An arginine, long and positively charged, juts out beside acidic neighbours on a helix of the Rad50 ATPase, a DNA double-strand break repair protein from Pyrococcus furiosus. This helical surface is the target for a 67-residue minibinder.

Target sequence: MENLRQLKEKLGDKSPEDIKKLLEELETKKTTIEEERNEITQRIGELKNKIGDLKTAIEELKKAKGKCPVCGRELTDEHREELLSKYHLDLNNSKNTLAKLIDRKSELERELRRIDMEIKRLTPLLTVAEQIRSIEEELN

Starting binder: SLREEMEKILRAFRSGATAEELRKLVEESYEVYKELVRENPGLAEEYRDEFSQLYAIAQELIEVAEQ

The predicted pose of the binder on its target:
């Protein structure tokens, strides 16, 4: 914990209003980032489920005989290969999107930690600024 | 750099790497991390945070590769 003299030096000439405004701006930014992180988290879950479903569908299609497990029609070798190609493409695209979303989520969590550190830094400075203001008001 | 190591892991995942292959890339990234800390001890905390982030991402990708 920093002593009062160190806090006064770090405060400089900032008013309580200056610090309150900075804290409000950080809280608004934090909320926006939390909302994006939550949306990405939901999307990641959906993609993980889709990837699992695609892997299962691919394996079932490889083993299928006679009837297509998707449409119920006659499954020729050409139709099987065509469907497998489409499923593998969708699987690859889903993996690409998943990797990008996981990376983005990690970036947002890093930014949230940076914001929380700044809030932690500013909170004691607000207390000092309010104490100085109170003392100045009593001297008047 | 650890950013380059993360990009290698992401690329491998997209290319269909197995969980074992992804784990090998994580081990290689750890060696890069240790070298970076040795070369720049004053940045050790920053490199540790970067590697922890890489590790968390890689574990999510490994879980998907194993399902």

The binder lays helices 1 and 3 along the site, from that arginine, Arg110, past the target's hydrophobic Ile102, Leu98 and Ile51. All structures and outcomes here are computed rather than measured, so real binding may differ. Each mutant is made from, and compared with, the baseline, meaning the best design so far.

Is the R14W/G16I mutant an improvement over the baseline? No, it is predicted to be a large step backward. The binder's Arg14 rests against target Asn96 and Ala99, while its loop residue Gly16 grazes target Lys95. The mutant cannot be placed reliably on the target. Added bulk or lost loop flexibility could be responsible, but the substitutions cannot be separated.

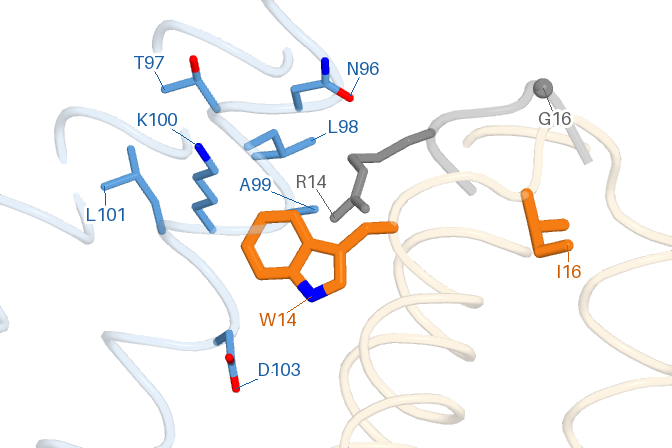
R14W/G16I is laid onto the baseline's pose, with old side chains gray, new ones orange and target residues, including Asn96, Ala99 and Lys100, blue. Each close-up shows one of several predicted models, with close polar atoms joined by dashes; the description keeps to bonds found in a majority of the models.

Does R14Y/E60Y improve binding? No, predicted binding declines sharply. Besides replacing Arg14, it removes the binder's Glu60, which forms salt bridges with target Lys48 and Lys105. No convincing complex emerges. Losing those charge pairs is a plausible cause, though either tyrosine might contribute.

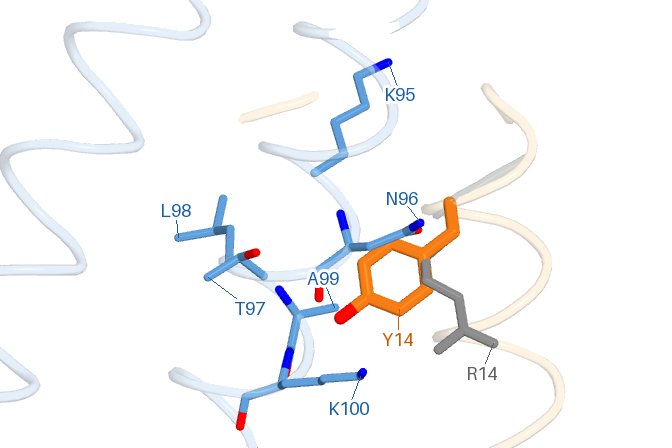
R14Y is overlaid on the baseline's pose beside target Lys95, Asn96 and Ala99.

After L61I, does the binder bind more or less avidly? Far less avidly, according to the prediction. The binder's Leu61, on helix 3, only brushes target Ile102, so contacts hardly explain why the mutant finds no dependable position. Isoleucine branches close to the backbone and may disturb the binder's own helix packing.

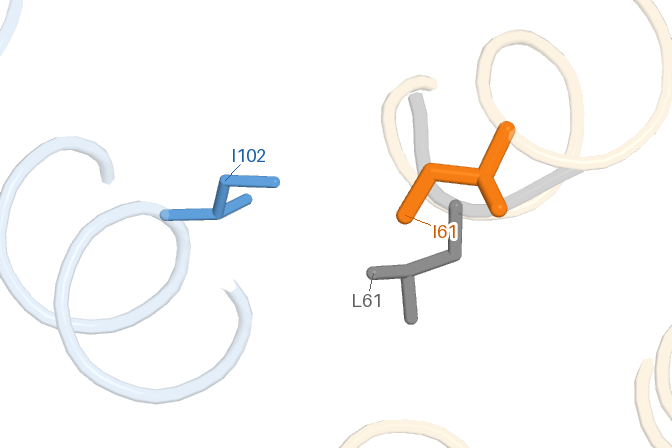
L61I is superimposed on the baseline's pose near target Ile102.

Does the Q67Y mutant hold the target as well as the baseline does? No, it is expected to hold on less well. Gln67, the binder's last residue, hydrogen-bonds to the backbone of target Lys48. With tyrosine the binding arrangement becomes uncertain, perhaps because a rigid ring cannot reproduce the flexible amide's bond.

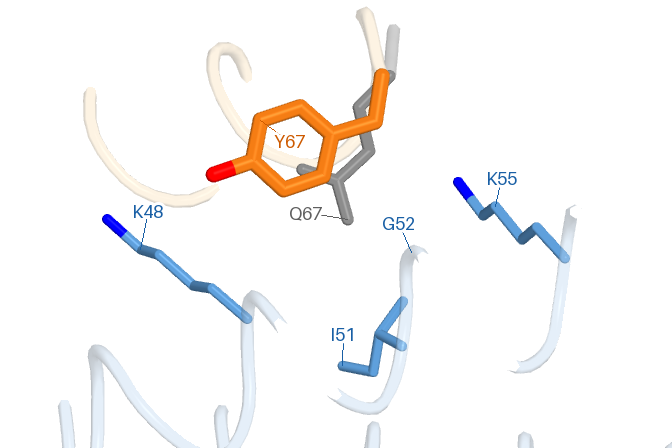
Q67Y is shown with target Lys48, Ile51, Gly52 and Lys55.

Does F13Y grip the target more tightly? Seemingly not; its modelled grip loosens. Phe13, on binder helix 1, nestles against target Lys95 and Leu98. Tyrosine hydrogen-bonds to the Lys95 backbone and touches target Ala99 instead of Leu98. The binder's Leu10 also loses Ala99, and its Gln53 loses a bond to the backbone of target Ser106. The new hydrogen bond apparently does not repay the disturbed packing.

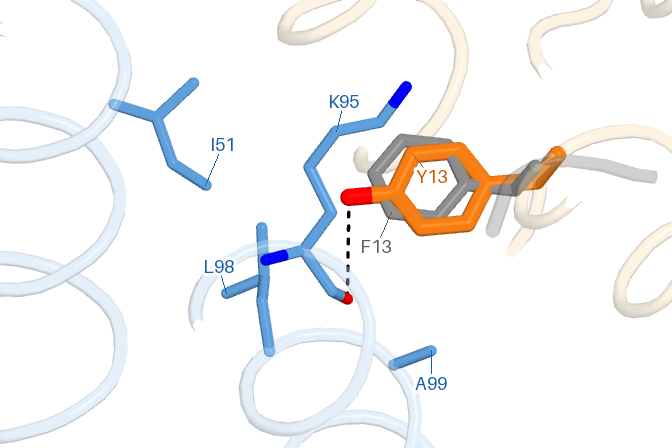
F13Y appears among target Ile51, Lys95, Leu98 and Ala99.

Does R11E leave the target bound more firmly? Yes, more firmly in the prediction, and it joins the baseline. Neither arginine nor glutamate at this helix 1 position keeps a lasting contact with the target, so contacts offer no explanation. A more negative binder may simply suit a site rich in lysine and arginine.

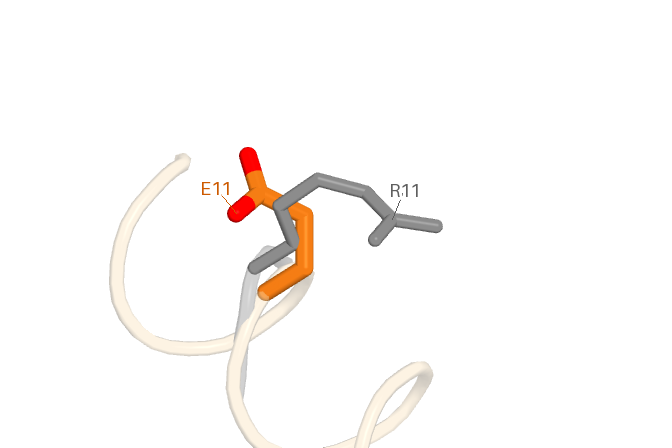
R11E is shown with no target residue close enough to draw.

Is F13Q an improvement over the baseline? No, the prediction is a long step backward. The binder gives up the ring that covers target Lys95 and Leu98, and no trustworthy fit is found. A smaller, polar side chain seems a poor partner for this greasy patch.

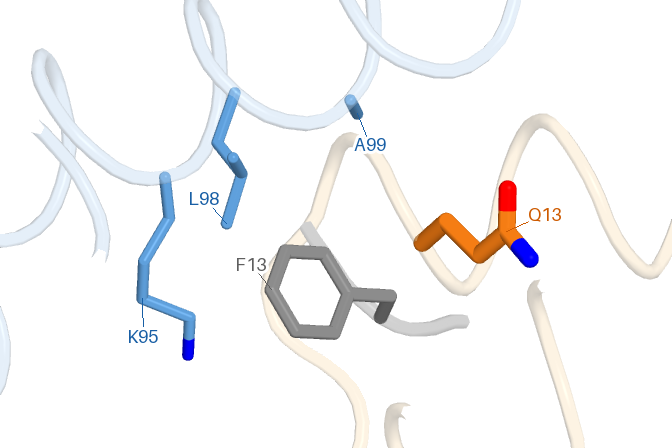
F13Q is placed on the baseline's pose next to target Lys95, Leu98 and Ala99.

Compared with the baseline, does P41G/Q53L improve binding? Yes, computed binding improves, and both substitutions are carried forward. Binder position 41 lies in a loop and has no persistent hold on the target either way. On helix 3, Gln53 hydrogen-bonds to target Ser106, whereas leucine lies against Ser106, Glu109 and Arg110. The binder's Asp49 now meets target Arg113 and its Glu50 pairs with Arg110, although its Arg3 also nears that like charge. Leucine probably exploits the carbon stems of the charged side chains, but its effect is not isolated.

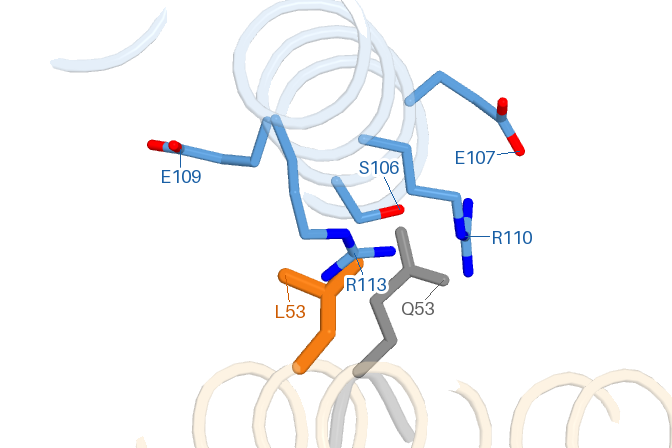
Q53L faces target Ser106, Glu109, Arg110 and Arg113.

After M6K, is the target bound more or less avidly? More avidly, the prediction suggests, and the substitution is kept. Met6, on binder helix 1, leans on target Arg110, while lysine forms salt bridges with target Asp103 and Glu107. Matching this acidic pair likely explains the gain. Nearby, target Arg113 trades packing with the binder's Asp49 for contacts with its Ser52 and Leu53, and Leu53 leaves target Ser106.

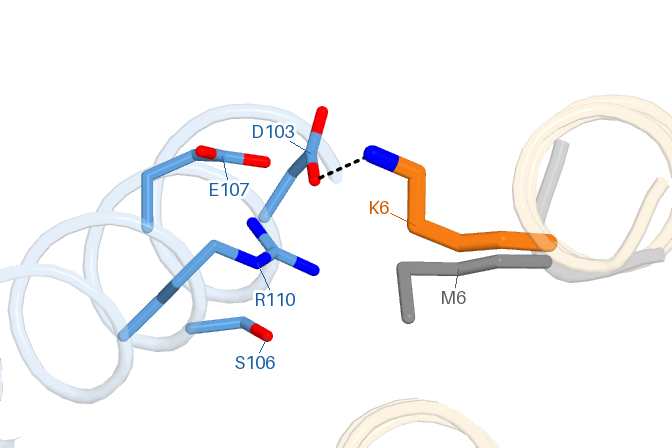
M6K is drawn with target Asp103, Ser106, Glu107 and Arg110.

Does the K6Q mutant hold on as well as the baseline? Yes, just as well in the prediction, and Lys6 stays. Glutamine exchanges the salt bridges for hydrogen bonds to target Asp103, Ser106 and Arg110, while neighbouring contacts reshuffle around the target's arginines. Well-placed hydrogen bonds can apparently stand in for charge here.

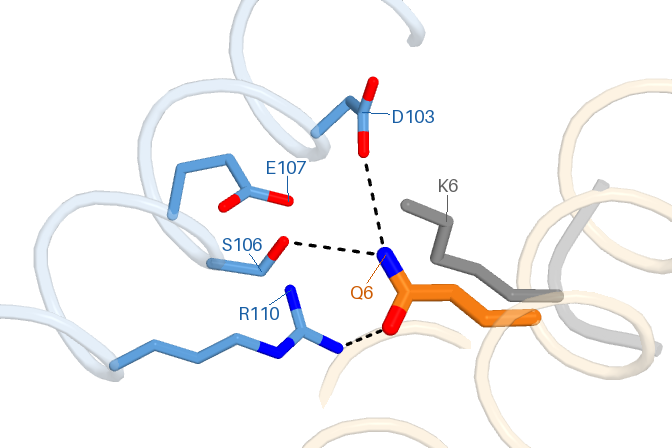
K6Q sits opposite target Asp103, Ser106, Glu107 and Arg110.

Does E50N grip the target more tightly? Seemingly not; its modelled grip stays similar, and the baseline keeps Glu50. On binder helix 3, the salt bridge to target Arg110 becomes a hydrogen bond. The binder's Arg3 also loses both an attraction to target Glu107 and a repulsion from Arg110, changes that may roughly cancel.

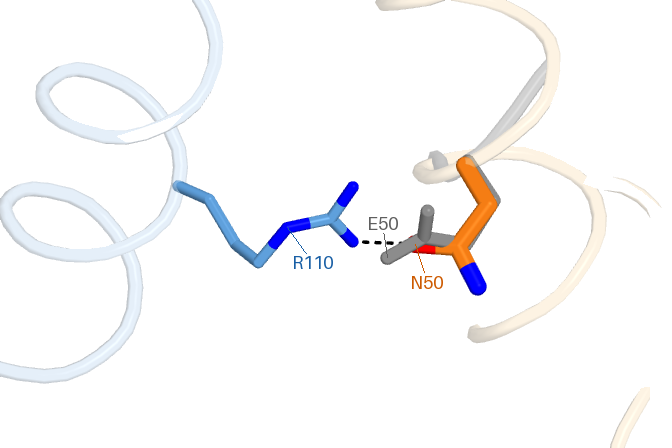
E50N is pictured beside target Arg110.

Does L53F leave the target bound more firmly? No, just as firmly by computation, so leucine remains. The binder's Leu53 lies across target Arg110 and Arg113, and phenylalanine reaches target Glu109 as well. Binder Asp49 swaps its backbone hydrogen bond with Arg113 for a salt bridge, while binder Arg3 loses its charge interactions. There seems to be room for a ring, but no net reward.

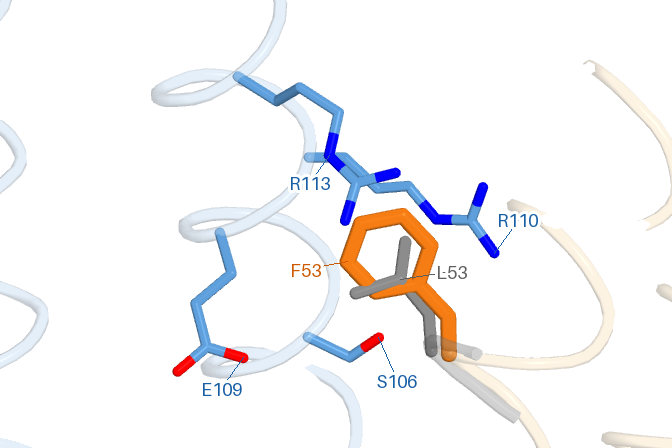
L53F is shown against target Glu109, Arg110 and Arg113.

Is F13Y an improvement when made on the present baseline? No, it is a predicted step backward. The binder's Phe13 now touches target Lys95, Leu98 and Ala99. Tyrosine again bonds to the Lys95 backbone and loses Leu98, and binder Arg14 slips off Ala99. The repeated result suggests that covering Leu98 matters more than adding a hydrogen bond.

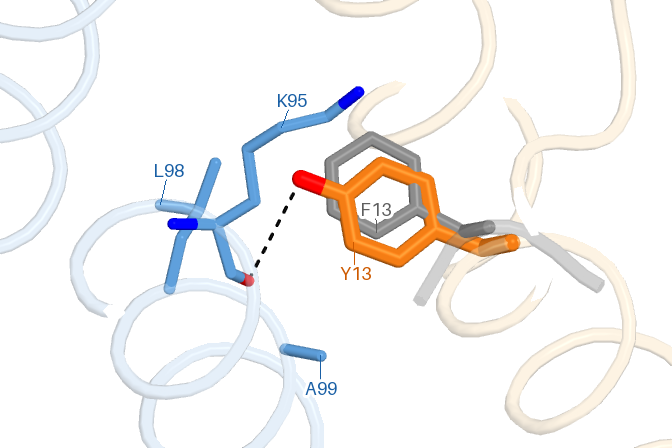
F13Y is seen with target Lys95, Leu98 and Ala99.

Compared with the baseline, does L53V improve binding? No, predicted binding declines. Where leucine presses on target Arg110 and Arg113, valine only skims them and Ser106. Binder Asp49 gains salt bridges to both arginines, but binder Arg3 and Lys6 lose theirs to target Glu107. Valine is probably too short for a gap that leucine and phenylalanine both fill.

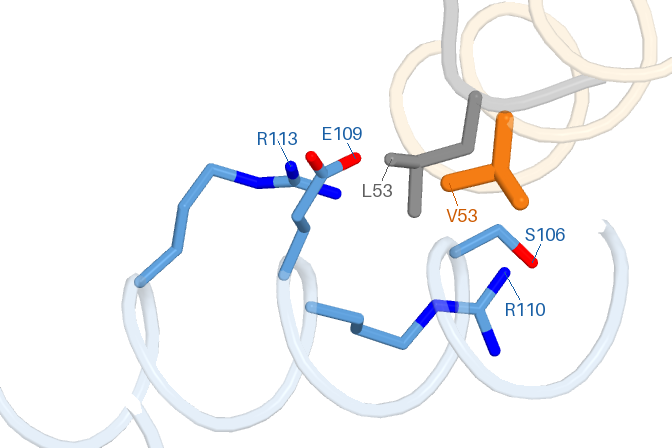
L53V appears near target Ser106, Glu109, Arg110 and Arg113.

After D49E, does the binder bind more or less avidly? Apparently neither; modelled binding looks unchanged, and Asp49 is retained. This helix 3 residue makes a backbone hydrogen bond with target Arg113, whereas the longer glutamate lies along Arg113 and forms a salt bridge. Binder Arg3 meanwhile loses its pairing with target Glu107 and its repulsion from Arg110. A salt bridge at the edge of the site may add little.

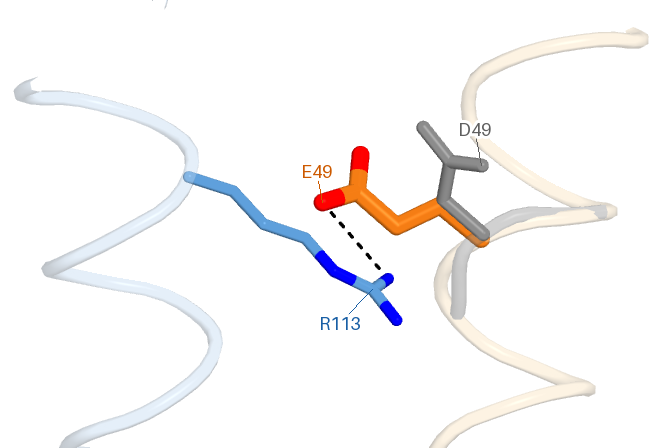
D49E is drawn alongside target Arg113.

Does the R14Q mutant hold the target as well as before? Yes, it is expected to hold just as well, and the baseline is unchanged. The binder's Arg14 rests on target Ala99, and glutamine touches both Asn96 and Ala99, though binder Arg3 loses its bridge to target Glu107. Position 14 seems to contribute through packing, with no need for a positive charge.

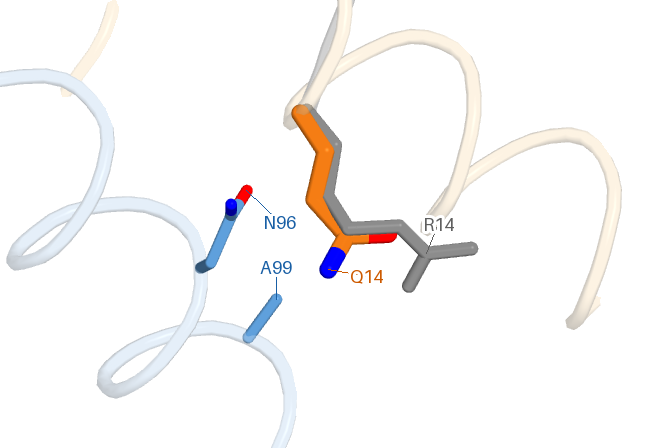
R14Q faces target Asn96 and Ala99.

The best design overall carries M6K/R11E/P41G/Q53L. It is predicted to bind far better than the starting binder, with a confidently modelled interface.

Final binder: SLREEKEKILEAFRSGATAEELRKLVEESYEVYKELVRENGGLAEEYRDEFSLLYAIAQELIEVAEQ

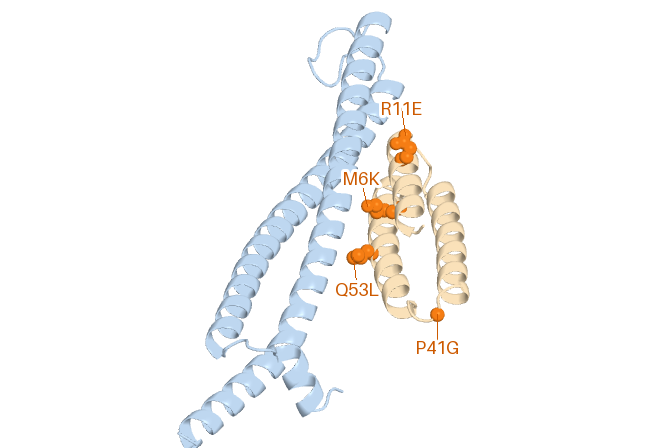
The whole final complex shows the target in pale blue, the binder in pale orange and the M6K/R11E/P41G/Q53L side chains as orange spheres.

What does this target want from a binder? The predictions favor a hydrophobic centre, with binder Leu10, Phe13, Ile57 and Val64 covering target Ile51, Leu98, Ala99 and Ile102. Position 13 does best with phenylalanine, and position 53 with a hydrophobic side chain long enough to reach target Arg110 and Arg113, such as leucine or phenylalanine. Around these they favor complementary polar groups: lysine or glutamine at position 6 facing target Asp103, glutamate or asparagine at 50 facing Arg110, and Glu60 pairing with target Lys48 and Lys105, although Glu60 is never tested alone. Glutamate is also preferred to arginine at position 11, outside the interface.

The predictions argue against tyrosine or glutamine at binder position 13, valine at 53, isoleucine at 61 and tyrosine at 67. Position 14 accepts arginine or glutamine, while large aromatic rings there remain suspect, having fared poorly only in company with other substitutions.